# Designing an antibody against an SCP2 sterol-binding domain

The surface this antibody Fv covers is largely helical, with greasy side chains bordered by polar and charged ones. It belongs to the target, an SCP2 sterol-binding domain-containing protein from Myxococcia. All structures and binding effects described here come from computation, and none from measurement.

Target: MTVDTKKLFNEEIPGALSRRGDEARKIGGKYQLNIAGSGNWTIDLVSNPPTAVEGTSTDAQVTIDVADADFQTMVADPSAGMKLFFAGKLKVKGNQMLAMNLTKLFNLLK

Starting antibody: VH: EVQLVESGAEVKKPGASVKVSCKASGYTPTFALYHWVRQAPGQRLEWMGWINTDGDRTKYSQKFQDRVTITRDTSASTAYMELSSLRSEDTAIYYCARKVLSLFFPSEDDDDSYRTYWGQGTLVTVSS VL: QSALTQPASVSGSPGQSITISCTGTSSDVGNLLYLSWFQQHPGKAPKLMLYDVSKRSSGVSSRFSGSKSGNTASLTISGLQAEDEADYYCSSIGNGFRLVFGGGTKLTVL

This is the structural model for those sequences.
Amino acid sequence: MTVDTKKLFNEEIPGALSRRGDEARKIGGKYQLNIAGSGNWTIDLVSNPPTAVEGTSTDAQVTIDVADADFQTMVADPSAGMKLFFAGKLKVKGNQMLAMNLTKLFNLLK
Amino acid sequence: EVQLVESGAEVKKPGASVKVSCKASGYTPTFALYHWVRQAPGQRLEWMGWINTDGDRTKYSQKFQDRVTITRDTSASTAYMELSSLRSEDTAIYYCARKVLSLFFPSEDDDDSYRTYWGQGTLVTVSS
Amino acid sequence: QSALTQPASVSGSPGQSITISCTGTSSDVGNLLYLSWFQQHPGKAPKLMLYDVSKRSSGVSSRFSGSKSGNTASLTISGLQAEDEADYYCSSIGNGFRLVFGGGTKLTVL
């Protein structure tokens, strides 16, 4: 199964943040996700309301770089993210422990 | 439910080595870390290291890195911890623990994504 | 120094509520979203009581609850009972995905 990365970040995540904003703010953190071949998004789970917007931010606490093809494999296989990280294909700059919080963000989509 | 069963108690002399096993069952195949943790009498829990599910990556506590070797036999679903050059202060209960790790997308079983399962503990006594 | 700090002891009478705190260092353990609480009776393995700050393990009484404010997590035990007398440890994931433990809190029930 594949996911439309632009739809996920432009529609689905903002929709989840609107419906479940209090839960999202409990996750916290400000994230920069750079998905090569698709786009760049800033996710702010600190502000009220929380936001997900296309663009690049200089004040993110953690920056994640990954190719869209690799991002697609993570949608289908929960173990792929950690494997890609150890292989250097998913790069994390900044606070690595905050990067693990993204699992909780994507869980809000359920 | 996930179960971790460790090998039986051991008595060793100073200078010897010990190898404790931890057989896992009842889990869904996914990326997980198998940790070894010990607790000496009256002391806090102390992390020693981990090995991943595939057995090809390890990380060791700086305190133990010169004496500990952690391995895993994937076909037997069994992790091992070997501690060499034993001293009396190595007398402790040694626990294995399994923790699933996910990045970005959660596992199918949300309750298992962050839960840590523990073995029953293995008493290792080092006496002269 | 430990990345997770707990009080050495707390005490309470049967029927009372008590709270055990666990304070983390953000650079090592992030914002404690993966914070767990373990109960340990003498001579026994640690038993997982709570994970993800506030989620109870199967079979754990609703008398045990968890919360977090900033970098401090709290375990609250209401309706204190004699069998609650034990050591309580907080734990989280730290840098390198290691398990980090607090020093433990001895709970005495009078």
């Amino acid at each position: 199964m594949t996911v439309d990365t632009k739809k996920l970040f432009n529609e689905e995540i903002p929709g989840a943040l609107s419906r479940r904003g209090d839960e999202a703010r409990k996750i916290g953190g400000k994230y920069q996700l750079n998905i090569a071949g698709s786009g760049n998004w800033t996710i702010d789970l600190v502000s009220n309301p929380p936001t997900a917007v296309e663009g690049t931010s200089t004040d993110a606490q953690v920056t994640i770089d990954v190719a869209d093809a690799d991002f697609q494999t993570m949608v289908a296989d929960p173990s792929a993210g950690m494997k890609l990280f150890f292989a250097g294909k998913l790069k994390v700059k900044g606070n690595q422990m905050l990067a693990m919080n993204l699992t909780k963000l994507f869980n809000l989509l359920k | 439910e996930v179960q971790l069963v460790e090998s039986g108690a051991e008595v060793k002399k100073p200078g010897a080595s010990v190898k404790v096993s931890c057989k896992a069952s009842g889990y869904t195949p996914t990326f997980a870390l198998y940790h070894w943790v010990r607790q000496a009498p009256g002391q806090r829990l102390e992390w020693m290291g981990w090995i991943n599910t595939d057995g090809d990556r390890t990380k060791y506590s700086q305190k133990f890195q010169d004496r500990v070797t952690i391995t895993r036999d994937t076909s037997a679903s069994t992790a091992y911890m070997e501690l060499s050059s034993l001293r009396s202060e190595d007398t402790a209960i040694y626990y294995c623990a399994r923790k699933v790790l996910s990045l970005f997308f959660p596992s199918e079983d949300d309750d298992d994504s962050y839960r840590t399962y523990w073995g029953q503990g293995t008493l290792v006594t080092v006496s002269s | 120094q430990s990345a997770l700090t707990q009080p050495a002891s707390v005490s309470g009478s049967p029927g009372q509520s008590i709270t055990i705190s666990c304070t983390g260092t953000s650079s090592d353990v992030g914002n404690l979203l993966y914070l767990s609480w373990f109960q340990q009776h003498p001579g026994k393995a640690p038993k997982l009581m709570l994970y993800d700050v506030s989620k109870r393990s199967s079979g754990v009484s609703s008398r045990f609850s968890g919360s977090k404010s900033g970098n401090t997590a709290s375990l609250t035990i209401s309706g204190l009972q004699a069998e609650d007398e034990a050591d309580y440890y907080c734990s989280s994931i730290g840098n390198g995905f290691r398990l980090v433990f607090g020093g433990g809190t001895k709970l005495t029930v009078l």

Numbering runs sequentially along each chain. Antibody residues are marked heavy-chain or light-chain, and unmarked residues belong to the target. Each variant is made from, and compared with, the best design so far, called the parent sequence.

## 1. Heavy-chain F104Q and light-chain F97L

If these replacements are made, the antibody is predicted to bind worse. Heavy-chain Phe104 fills a hydrophobic pocket that includes Ile64, Phe71, Met74, Leu90 and Phe106, whereas polar glutamine lies against Pro78. Light-chain Leu97 keeps Phe86 and Met100 but loses Met82, Phe85 and Met97. The pose also shifts, and either lost ring could be responsible.

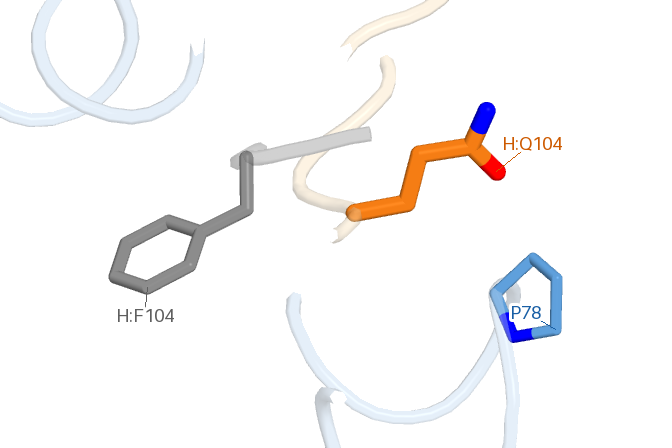
Heavy-chain F104Q near Pro78, with the old antibody overlaid on the new pose; close-ups show old side chains gray, new ones orange and target residues blue. In every panel, a dashed line is a polar contact in that particular model; only those that persist from model to model count as bonds in the text.

## 2. Light-chain S26N and F97Y

In a word, the prediction for this pair is "worse". Light-chain Ser26 only grazes Asn95, and asparagine finds no steady partner. Light-chain Tyr97 keeps most of the phenylalanine's contacts but loses Met100, while light-chain Asn31 loses its hydrogen bond to Asn101. A hydroxyl may suit this greasy patch poorly.

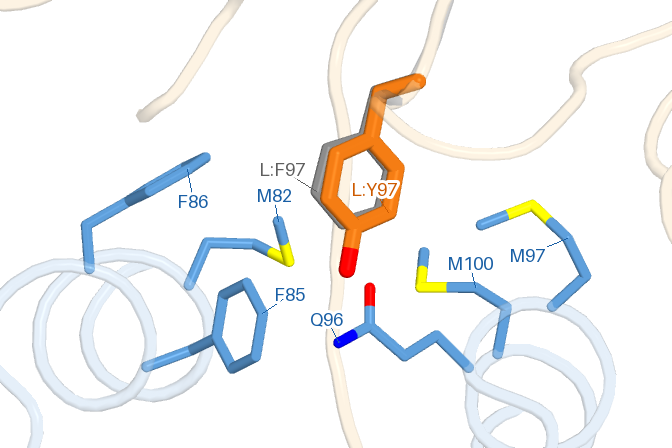
Light-chain F97Y among Met82, Phe85, Phe86, Met97 and Met100.

## 3. Heavy-chain F31V and P106E

Judged against the parent sequence, these replacements leave predicted binding about the same. Heavy-chain Val31 gives up Ser79 but still reaches Met82, Lys83 and Phe86. Heavy-chain Glu106 stays against Thr103 and hydrogen-bonds to Asn107, which the proline simply rested on. Both changes may be tolerated, or their effects may cancel.

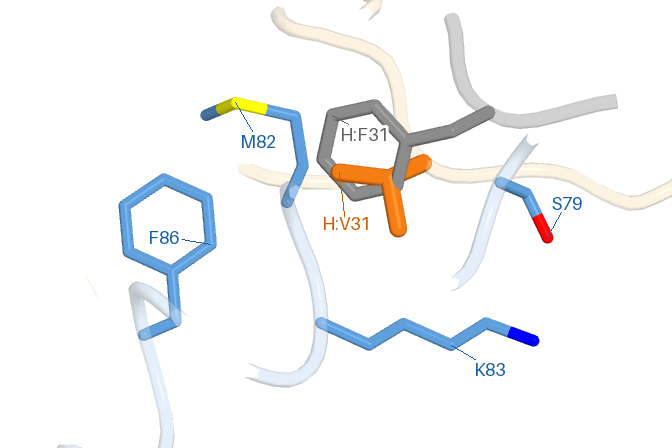
Heavy-chain F31V with Ser79, Met82, Lys83 and Phe86.

## 4. Heavy-chain D110T and Y114H

If both are introduced, the antibody is expected to bind about equally well. Heavy-chain Thr110 loses the aspartate's faint contact with Asn107. Heavy-chain His114 brushes Met100, whereas the tyrosine lies against Lys104. Neither old contact appears essential.

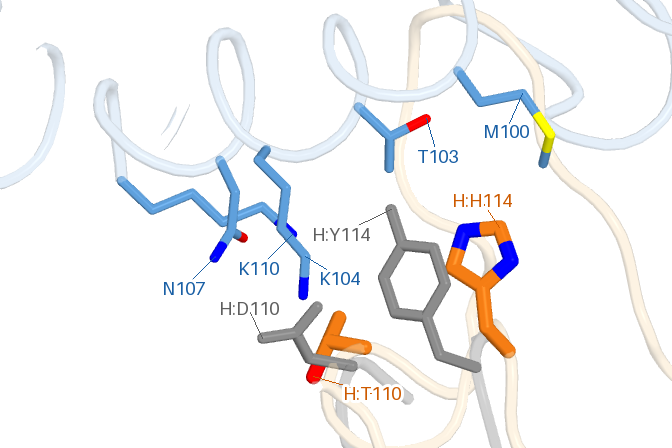
Heavy-chain D110T and Y114H near Met100, Lys104 and Asn107.

## 5. Heavy-chain L103F and P106L

Summed up in a word, the modelled result is "better". Heavy-chain Phe103 keeps the leucine's contacts with Gly81, Met82, Leu90, Ala99 and Met100 and adds Phe85 and Val92. Heavy-chain Leu106 retains Thr103, and heavy-chain Ser102 gains a hydrogen bond to the Pro78 backbone. Fuller filling of the pocket is a plausible cause, though removing the proline may also help the loop settle. Both replacements enter the parent sequence.

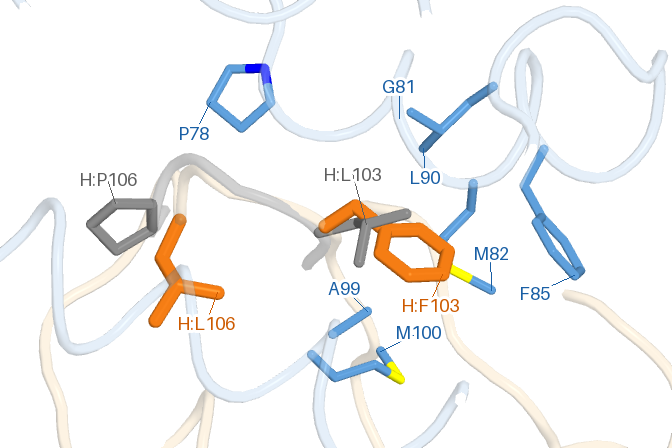
Heavy-chain L103F and P106L, with Met82, Phe85, Leu90 and Met100.

## 6. Light-chain D52Y

Relative to the parent sequence, this replacement weakens predicted binding. Light-chain Asp52 forms a salt bridge with Lys104, while uncharged tyrosine makes no lasting target contact. Since nothing else is replaced, the lost charge pair is the likeliest explanation.

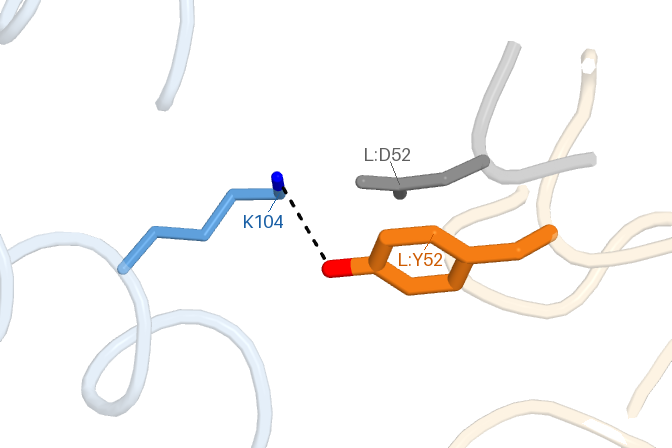
Light-chain D52Y beside Lys104.

## 7. Heavy-chain S107M and light-chain G94F

If these changes are made, computed binding stays about level. Heavy-chain Met107 rests on Pro78, which the serine only skims. Light-chain Phe94, like the glycine, hardly reaches Met97. Extra hydrophobic bulk at these margins seems to offer little.

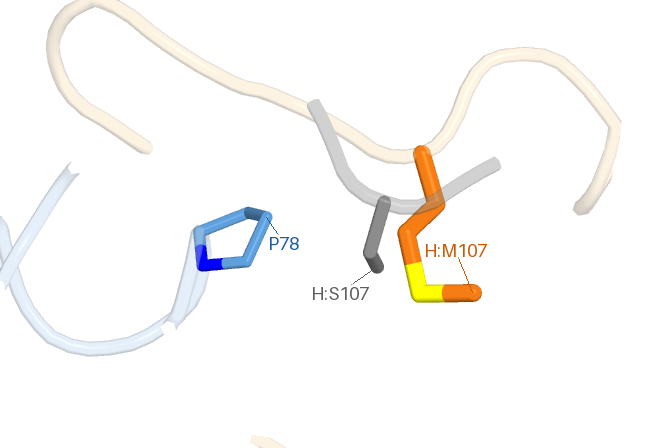
Heavy-chain S107M beside Pro78.

## 8. Heavy-chain G55V and R57K

The one-word prediction here is "better". Heavy-chain Gly55 has no steady target contact, but valine settles against Lys83 and Phe86. Heavy-chain Lys57 lies on Phe86 as the arginine does, and heavy-chain Phe31 and Asp54 gain contact with Lys83. Covering the ring and the lysine's hydrocarbon stem probably helps, although the valine is not tested alone. Both are carried forward.

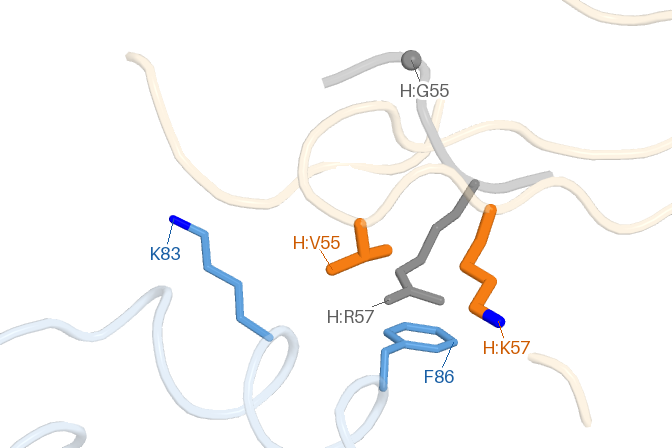
Heavy-chain G55V and R57K with Lys83 and Phe86.

## 9. Heavy-chain F31Y and F104N

Judged against the parent sequence, this pair greatly diminishes predicted binding. Heavy-chain Tyr31 keeps Met82 but loses Ser79, Lys83 and Phe86. Heavy-chain Asn104 makes a backbone hydrogen bond to Thr103, yet leaves the hydrophobic pocket for Pro78. The echo of variant 1 suggests that an amide cannot stand in for this buried ring, though the tyrosine may share the cost.

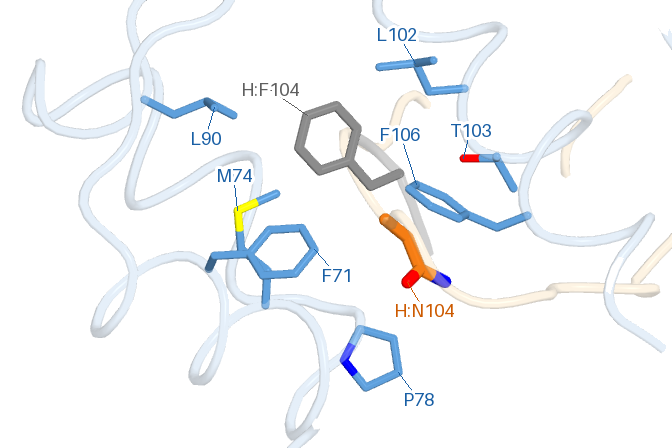
Heavy-chain F104N with Phe71, Met74, Pro78, Leu90, Thr103 and Phe106.

## 10. Light-chain L35V and I93L

If this pair is introduced, the antibody is expected to bind worse. Light-chain position 35 has no steady target contact with either residue, and light-chain Leu93 engages Met97 more fully than the isoleucine. Elsewhere, heavy-chain Ser102 loses its bond to Pro78, but the contacts do not clearly explain the result.

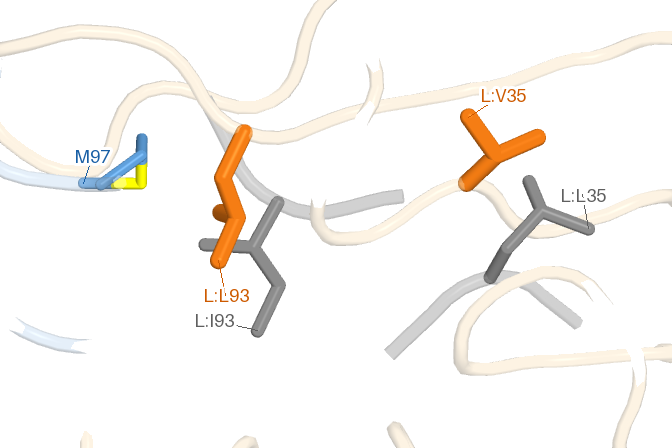
Light-chain L35V and I93L, with Met97.

## 11. Heavy-chain T30L

In one word, the computed outcome is "better". Heavy-chain Thr30 only grazes Ser79, whereas leucine reaches the nonpolar ring of Pro78. Hydrogen bonds also appear from the heavy-chain Phe31 backbone to Ser79 and from heavy-chain Tyr114 to Asn107. The gain belongs to this single replacement, probably through a closer fit around Pro78, and it joins the parent sequence.

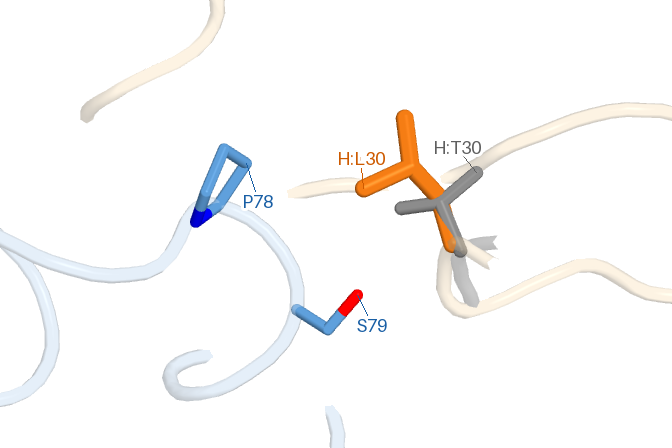
Heavy-chain T30L with Pro78 and Ser79.

## 12. Heavy-chain S102R and F105L

Compared with the parent sequence, these replacements reduce predicted binding. Heavy-chain Arg102 touches Pro78 without the serine's hydrogen bond. Heavy-chain Phe105 covers Phe71, Met74, Val75 and Phe106, but leucine sits at Pro78 instead. Heavy-chain Leu106 takes up Val75 and Phe106, apparently without making up for the losses.

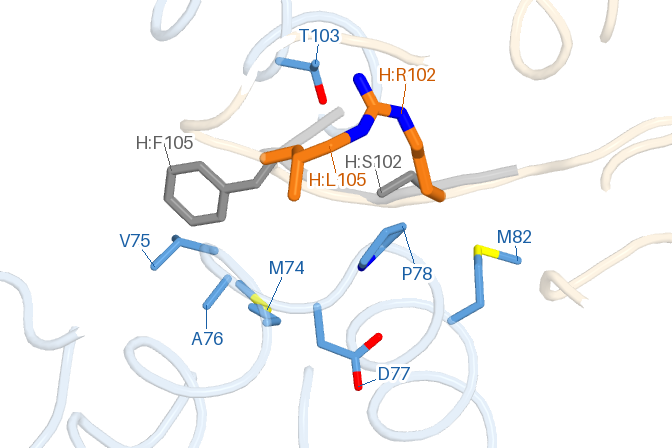
Heavy-chain S102R and F105L near Met74, Val75 and Pro78.

## 13. Heavy-chain F105Y and E108Q

If both are made, the antibody is predicted to bind worse. Heavy-chain Tyr105 leaves the phenylalanine's site for Ala76, Asp77 and Pro78, perhaps because its hydroxyl is costly to bury. Heavy-chain Gln108 exchanges the glutamate's contact with Asn107 for a glancing one with Lys110.

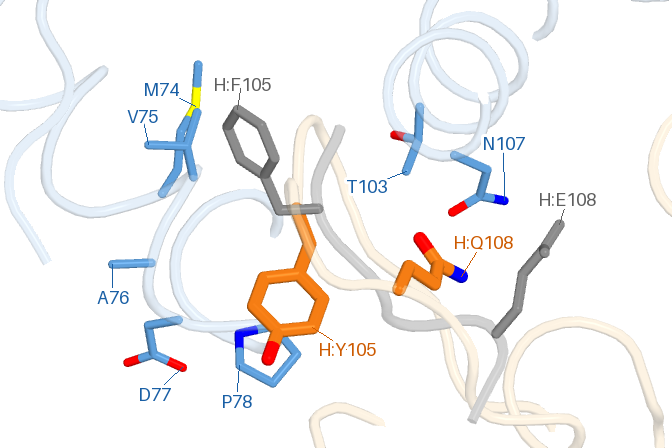
Heavy-chain F105Y and E108Q near Ala76, Asp77, Pro78 and Asn107.

## 14. Heavy-chain F105A

The prediction, in a word, is "worse". Alanine touches only Pro78, and heavy-chain Phe104 loses Phe71 as well. Heavy-chain Leu106 again moves onto Val75 and Phe106. This variant isolates heavy-chain position 105, suggesting that its ring both covers hydrophobic surface and steadies its neighbour.

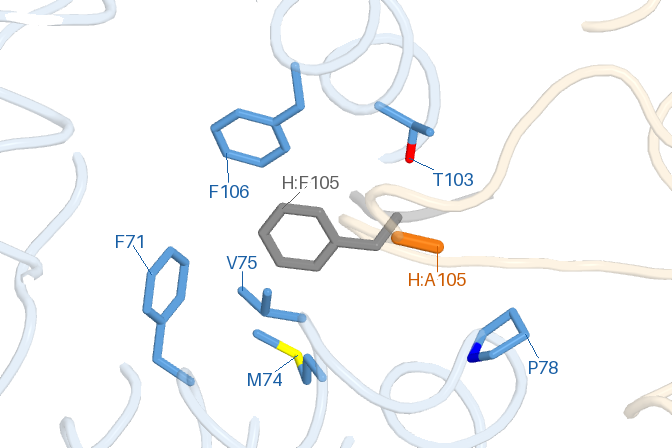
Heavy-chain F105A with Phe71, Met74, Val75, Pro78 and Phe106.

## 15. Heavy-chain F105S and E108A

Judged against the parent sequence, this pair lowers modelled binding. Small, polar heavy-chain Ser105 also ends up at Pro78, and heavy-chain Ala108 trades Asn107 for a faint touch of Lys110. Across the replacements tried at heavy-chain position 105, the pocket seems to need both the size and the nonpolar character of phenylalanine.

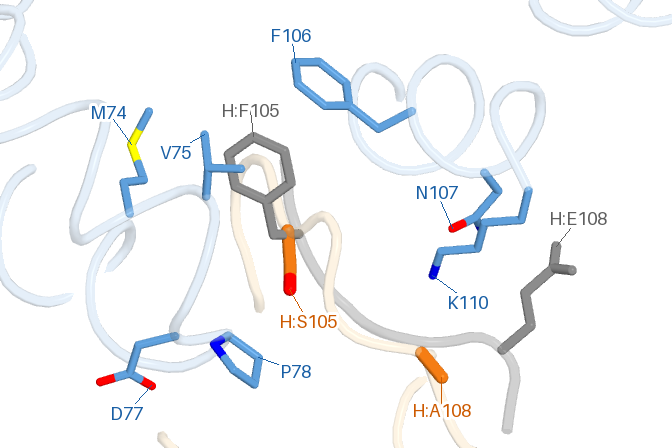
Heavy-chain F105S and E108A near Val75, Pro78, Asn107 and Lys110.

## 16. Heavy-chain F31H

If this replacement is made, the antibody is expected to bind worse. Histidine keeps Ser79 and Met82 but loses Lys83, Phe86 and the backbone hydrogen bond. Heavy-chain Asp54 gains a salt bridge to Lys83, while heavy-chain Leu30 and Ser102 lose Pro78. Given the valine and tyrosine variants, nonpolar character may matter more here than a ring.

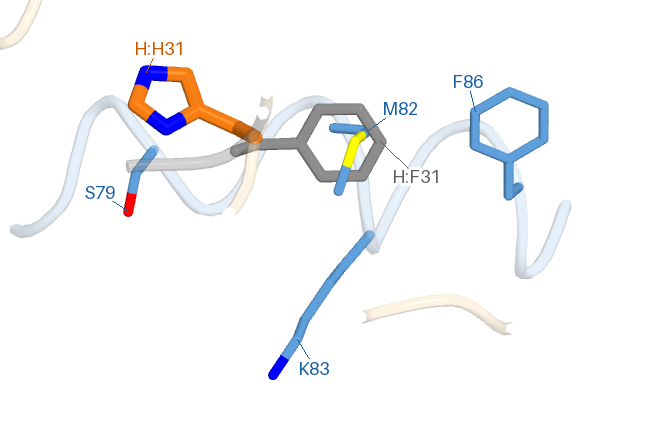
Heavy-chain F31H with Ser79, Met82, Lys83 and Phe86.

## What this target wants from a binder

The best design is variant 11, carrying heavy-chain T30L, G55V, R57K, L103F and P106L. It is predicted to bind far better than the starting antibody, and its interface is modelled with confidence.

Final antibody: VH: EVQLVESGAEVKKPGASVKVSCKASGYTPLFALYHWVRQAPGQRLEWMGWINTDVDKTKYSQKFQDRVTITRDTSASTAYMELSSLRSEDTAIYYCARKVLSFFFLSEDDDDSYRTYWGQGTLVTVSS VL: QSALTQPASVSGSPGQSITISCTGTSSDVGNLLYLSWFQQHPGKAPKLMLYDVSKRSSGVSSRFSGSKSGNTASLTISGLQAEDEADYYCSSIGNGFRLVFGGGTKLTVL

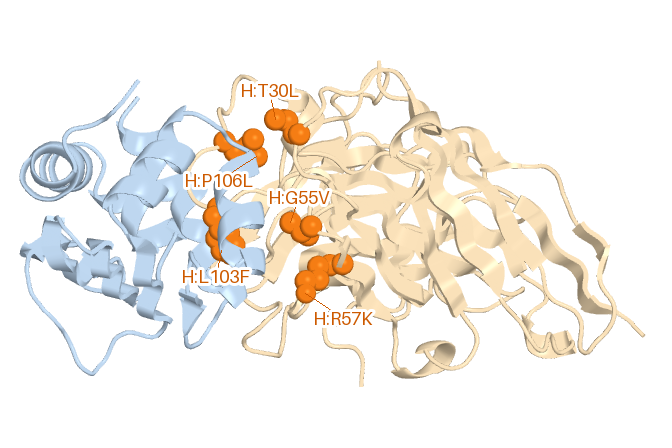
The final complex, with the target pale blue, the antibody pale orange and side chains that differ from the start as orange spheres.

The predictions favor phenylalanines at heavy-chain positions 103, 104 and 105, filling the hydrophobic pocket lined by Phe71, Met74, Phe85, Leu90 and Phe106. Position 105 is the best supported, since the other two change only alongside a second replacement. Around the pocket, they favor nonpolar side chains: heavy-chain Leu30 on Pro78, heavy-chain Phe31 and Val55 on Lys83 and Phe86, and light-chain Phe97 across Met82, Phe85 and Met100. They also favor keeping light-chain Asp52 opposite Lys104.

They argue against shrinking the buried rings, adding hydroxyls or amides to greasy sites, placing a polar ring at heavy-chain position 31, and giving up that salt bridge.